A largely helical surface that mixes carboxylates and amides with alanine, valine and leucine poses a double problem. A binder must cover the nonpolar patches while leaving the polar groups beside them either paired or open to water. Here the surface belongs to a MarR family winged helix-turn-helix transcriptional regulator from Rhodobacterales, and the binder is a nanobody of 125 residues.

Target sequence: MRNDAPILLSELSQCANANLRRTMRAVGRHYDQALKPSGLKATQFTLLAVLANKPEMPVTQLAEVMGMDRTTLTRNLGPLQRSGWIENGREEDERVRLISLSEAGFEKVEQAVPMWRAAQARVVDALGVPGVAELNEVLAALSLSAEQ

Starting nanobody: EVQLVESGGGLVQPGGSLRLSCAASGFTISTSIMAWFRQAPGKEREGVSGIVLRSGTTYYADSVKGRFTISSDNAKNTVYLQMNSLRPEDTAVYYCARLLSLGYSLSGDWNFGYWGKGTLVTVSS

All structures and binding effects described here are computed rather than measured. Numbering runs sequentially along each chain and follows no antibody convention.

At the start, the nanobody's CDR2 loop lies along the target from Glu134 to Gln148. Its CDR3 loop touches the same stretch at Asn136 and Leu144 and also reaches a second patch, from Val50 to Glu64. Each design is compared with the template, meaning the best sequence so far, and an edit is carried forward only if it improves on that template.

Should Tyr104Phe be adopted, the target is predicted to be held more weakly. Tyr104, in CDR3, packs against the target's Leu144, whereas the phenylalanine variant cannot be placed reliably on the target. Only a hydroxyl has been removed, so that group may matter, although the starting contacts show no hydrogen bond that would explain why.

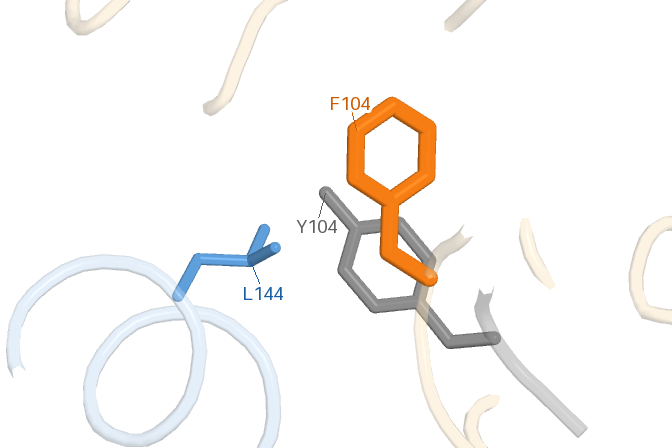
Tyr104Phe beside the target's Leu144, with the old side chain gray, the new one orange and target residues blue, as in all the close-ups. Only one of the repeated predictions is pictured each time, with dashes for its possible hydrogen bonds; a bond that most other predictions lack is treated as absent in the text.

With the template as the baseline, Thr31Ser keeps predicted affinity about level. Both residues at this CDR1 position merely graze the target's Glu137, so the threonine methyl probably contributes little. The binder's Phe112 picks up a contact with the target's Lys54, to no evident benefit, and Thr31 stays.

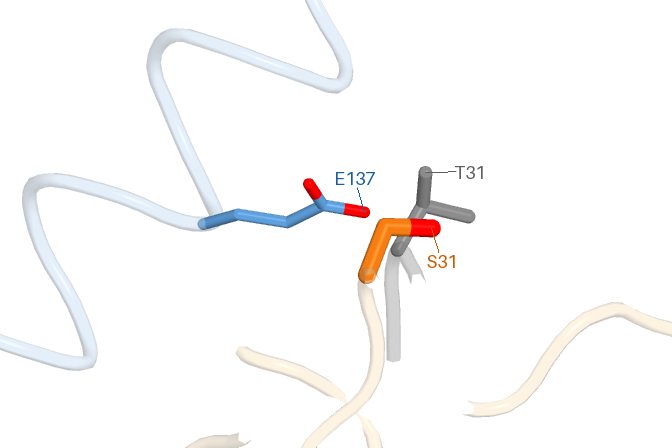
Thr31Ser near the target's Glu137.

Against the template, Leu106Val is predicted to leave the nanobody a poorer binder. Leu106 of CDR3 joins Tyr104 in covering the target's Leu144, and with valine the binding arrangement becomes uncertain. Valine is shorter and branches at the beta carbon, next to the backbone, so either reach or shape could be at fault.

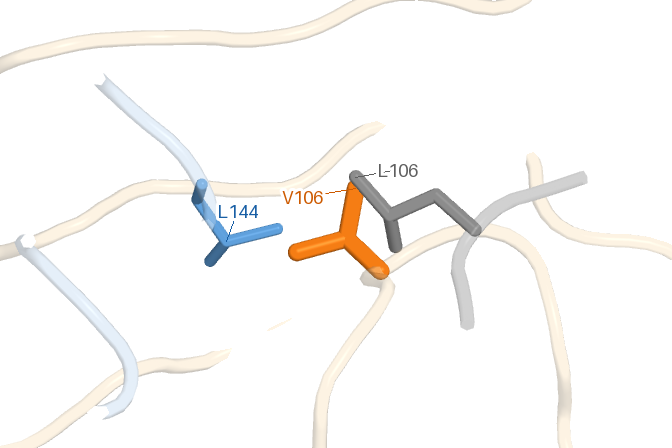
Leu106Val beside the target's Leu144.

With Phe112Trp in place, the modelled hold on the target is weaker. Phe112, late in CDR3, rests against the target's Val50 and Asn53, but no dependable complex emerges for tryptophan. An indole offers more surface than a phenyl ring, yet surface helps only where it fits, and room may be limited here.

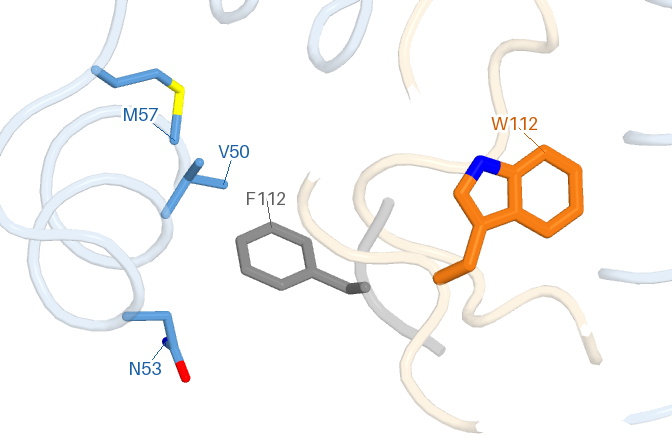
Phe112Trp, with the variant laid onto the template's pose, near the target's Val50, Asn53 and Met57.

Measured against the template's predicted affinity, Ser105His brings a drop. Ser105 in CDR3 hydrogen-bonds to the target's Glu64, a natural pairing of hydroxyl and carboxylate. Histidine can also donate a hydrogen bond, but this variant has no well-defined position on the target. Its bulky ring may be unable to present a donor in the right place.

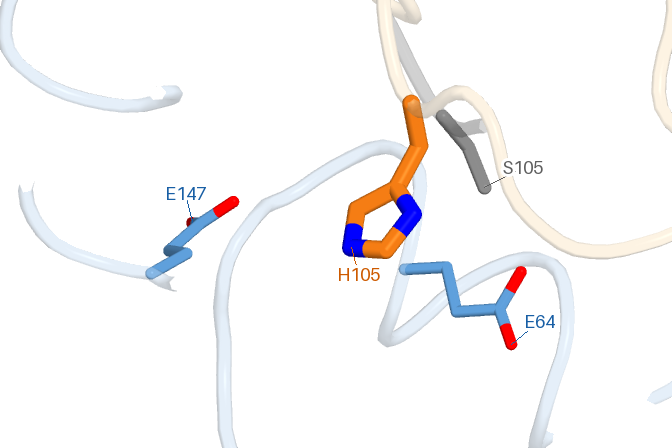
Ser105His near the target's Glu64 and Glu147.

Ser32Pro is predicted to make the nanobody a better binder than the template. Serine at this CDR1 position scarcely reaches the target's Glu137, while proline packs against it. The ring supplies compact nonpolar surface and restricts the backbone, and either property could help. Elsewhere, the binder's Trp110 trades the target's Lys54 for Glu64, and Phe112 takes up contact with Lys54. Pro32 enters the template.

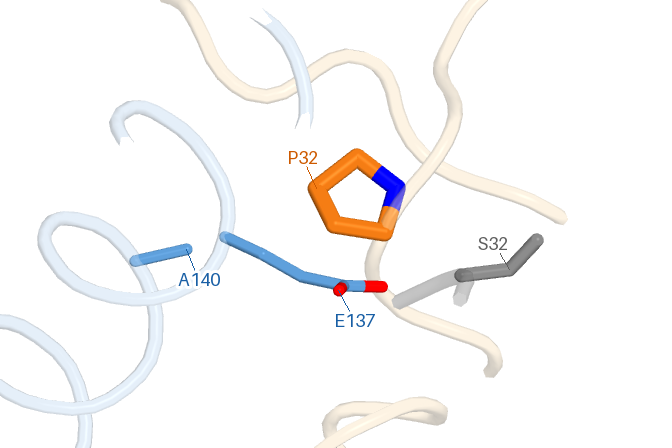
Ser32Pro beside the target's Glu137 and Ala140.

Should Leu106Ile be adopted, the target is expected to be held far more weakly. Leucine's packing on the target's Leu144 gives way to a complex too uncertain to interpret. Isoleucine matches leucine in size but shares valine's beta branch. The two results together suggest that shape matters here, and that hydrophobicity alone is insufficient.

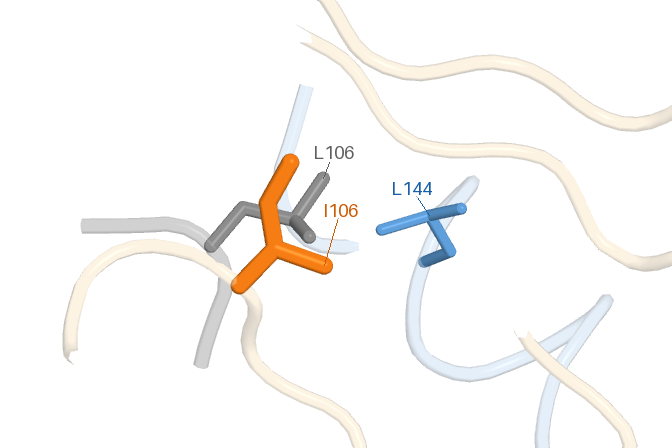
Leu106Ile beside the target's Leu144.

Relative to the template, Pro32Leu lowers computed affinity. Proline sits against the target's Glu137, but the leucine variant settles into no trustworthy arrangement. Since both serine and leucine fare worse, proline's advantage probably lies in its compact ring or its constraint on CDR1, more than in nonpolar character as such.

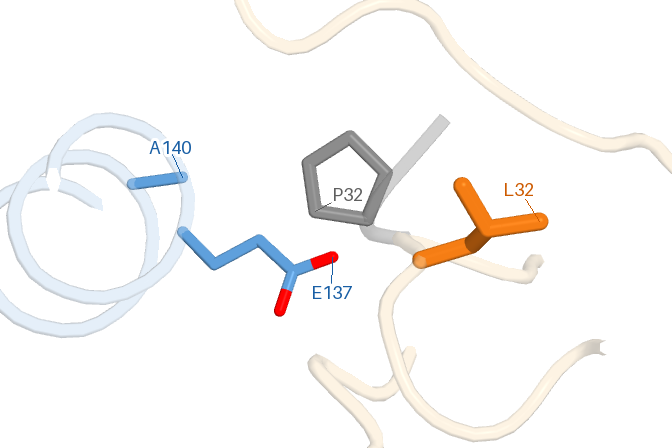
Pro32Leu beside the target's Glu137 and Ala140.

Against the template, Leu102Tyr is predicted to yield a better binder. Leu102 in CDR3 only brushes the target's Thr46, whereas tyrosine packs on it, plausibly because the longer, flat side chain bridges a gap. The binder's Val52 also gains contact with the target's Glu137, and Trp110 shifts back from Glu64 to Lys54. Tyr102 joins Pro32 in the template.

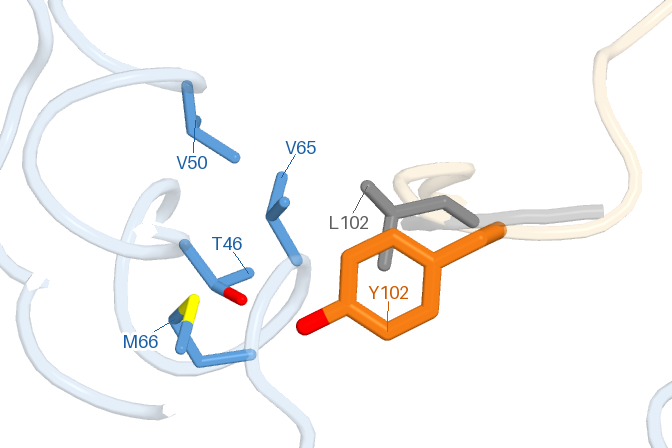
Leu102Tyr among the target's Thr46, Val50, Val65 and Met66.

If Leu53Lys is introduced, the predicted hold on the target is much weaker. Leu53 of CDR2 lightly touches the target's Glu137, so a positive charge might seem well placed. Yet lysine makes no persistent contact with the target, and the binder's Phe112 loses the target's Lys54. A nearby opposite charge does not guarantee a salt bridge, and these small contact changes leave the size of the loss unexplained.

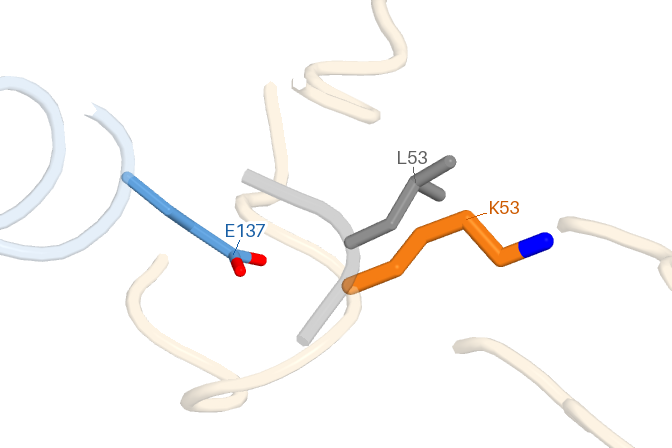
Leu53Lys near the target's Glu137.

With the template as the baseline, Ser101Leu sharply lowers predicted affinity. Ser101 in CDR3 packs on the target's Asn136. Leucine keeps that contact and adds Ala140, which the binder's Ile33 now touches too. The added contacts do not account for the loss. Perhaps the larger side chain crowds the loop or shields the Asn136 amide without offering it a partner.

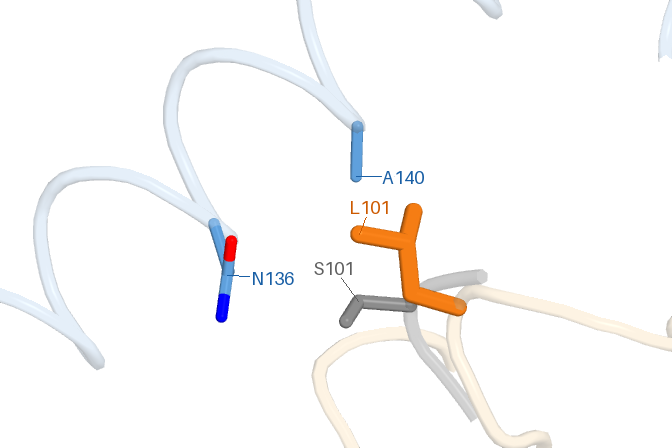
Ser101Leu beside the target's Asn136 and Ala140.

Arg54Asn is predicted to leave the nanobody a better binder than the template. Arg54 in CDR2 packs on and forms salt bridges with the target's Glu134 and Glu137, and has a backbone hydrogen bond to Glu137. Asparagine gives up Glu134 and the ion pairing, but keeps the backbone bond and packing at Glu137 and adds a side-chain hydrogen bond there. The binder also loses the Thr58 backbone bond to the target's Gln148 and the Phe112 contact with its Lys54. Exposed salt bridges often repay little of the cost of desolvating and ordering a long side chain, which may explain the short amide's advantage. Asn54 is carried forward.

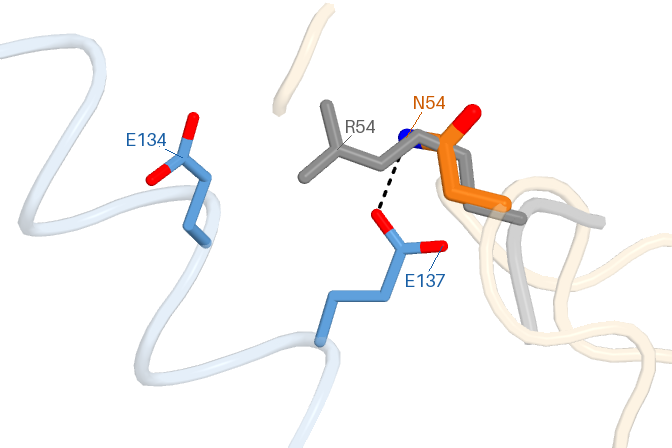
Arg54Asn beside the target's Glu134 and Glu137.

Should the reversal Tyr102Leu be adopted, the target is predicted to be held far more weakly. Packing on the target's Thr46 fades to glancing contact with Thr46 and Val65. The binder's Ile29 leaves the target's Ala133, Ser101 leaves Asn136, and Leu106 loses its backbone bond to Glu64. Thr58 regains its bond to Gln148 and Trp110 reaches Glu64 and Val65, evidently without compensating. Tyrosine thus outperforms leucine in both backgrounds, and may help seat the whole interface.

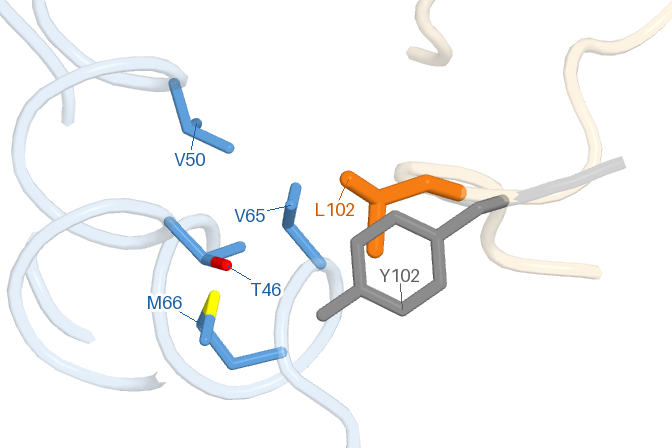
Tyr102Leu among the target's Thr46, Val50, Val65 and Met66.

Compared with the template, Tyr104His greatly lowers modelled affinity. Tyrosine packs on the target's Leu144, while the smaller, more polar histidine abandons it and just grazes Glu147. The binder appears to shift: Pro32, Ile33 and Val52 meet the target's Ala140, but Ile29 loses Ala133, Ser101 loses Asn136, and Ser105 loses its hydrogen bond to Glu64. With phenylalanine also disfavored, the position seems to need tyrosine's combination of ring, length and hydroxyl.

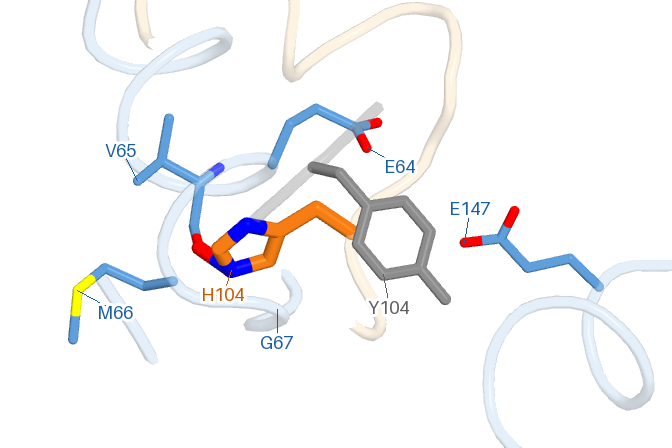
Tyr104His, with the old binder laid onto the new pose, near the target's Glu64, Val65, Met66, Gly67 and Glu147.

Against the template, Leu53Phe is predicted to leave a much poorer binder. Leucine's light touch on the target's Glu137 disappears, and phenylalanine finds no lasting partner, although the binder's Trp110 gains the target's Val65. Again the contacts explain little. Because both a charged and an aromatic replacement are costly, Leu53 may serve mainly to support the nanobody's own loops.

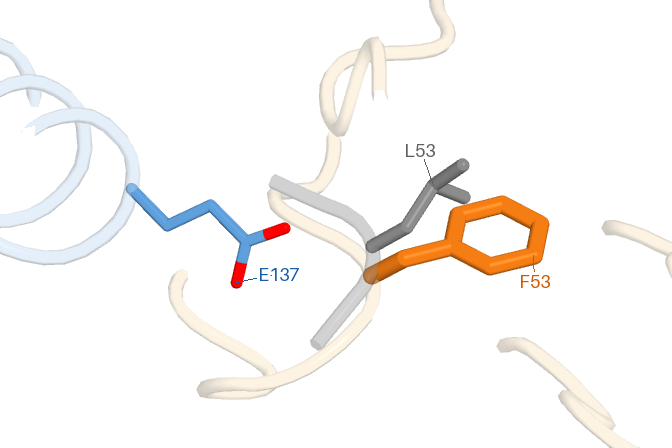
Leu53Phe near the target's Glu137.

With Ser105Asn, the target is expected to be held about equally tightly. Asparagine, like serine, packs on and hydrogen-bonds to the target's Glu64. The binder's Leu106 and Ser107 lose their hydrogen bonds to that residue, while Tyr104 gains packing and a hydrogen bond to the backbone of the target's Ala140, and Phe112 meets Val50. These changes apparently cancel. The position seems to accept a small polar group more readily than histidine's ring, and Ser105 stays.

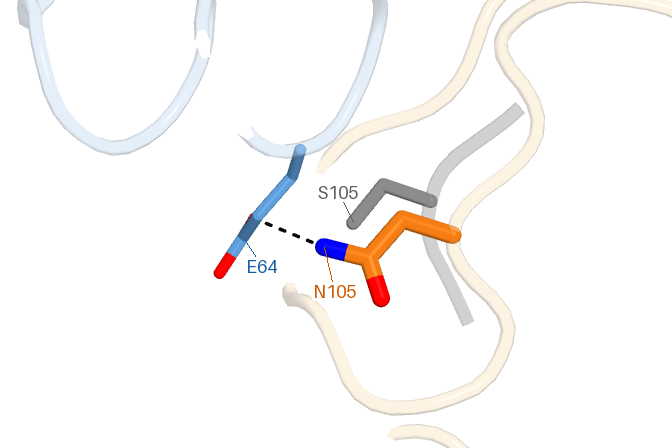
Ser105Asn beside the target's Glu64.

The best design overall is Ser32Pro/Arg54Asn/Leu102Tyr. It is predicted to bind far better than the starting nanobody, though confidence in its modelled interface is only moderate.

Final nanobody: EVQLVESGGGLVQPGGSLRLSCAASGFTISTPIMAWFRQAPGKEREGVSGIVLNSGTTYYADSVKGRFTISSDNAKNTVYLQMNSLRPEDTAVYYCARLLSYGYSLSGDWNFGYWGKGTLVTVSS

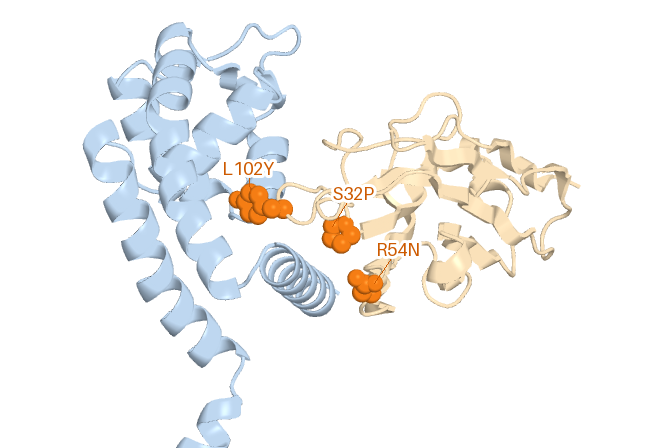
The whole final complex, with the target pale blue, the binder pale orange and the side chains that differ from the start shown as orange spheres.

The predictions favor a binder that fits both patches of this target with closely matched shapes. The target's Leu144 is best covered by the binder's Tyr104 and Leu106, and its Thr46 by the long aromatic side chain of Tyr102. Its Glu137 suits compact packing from Pro32 and Val52 together with a neutral amide at binder position 54. Its Glu64 takes hydrogen bonds from binder residues 105 to 107, with serine or asparagine at 105. Around this core, the binder's Ser101 meets the target's Asn136, Trp110 rests on Lys54 and Gln61, and Tyr59 and Tyr60 engage Gln148.

The same predictions favor keeping Leu53 and Phe112, and argue against beta-branched residues at binder position 106, phenylalanine or histidine at 104, histidine at 105, and leucine at 32, 101 or 102. Extra bulk and positive charge are no dependable route to predicted affinity here, even beside the target's glutamates.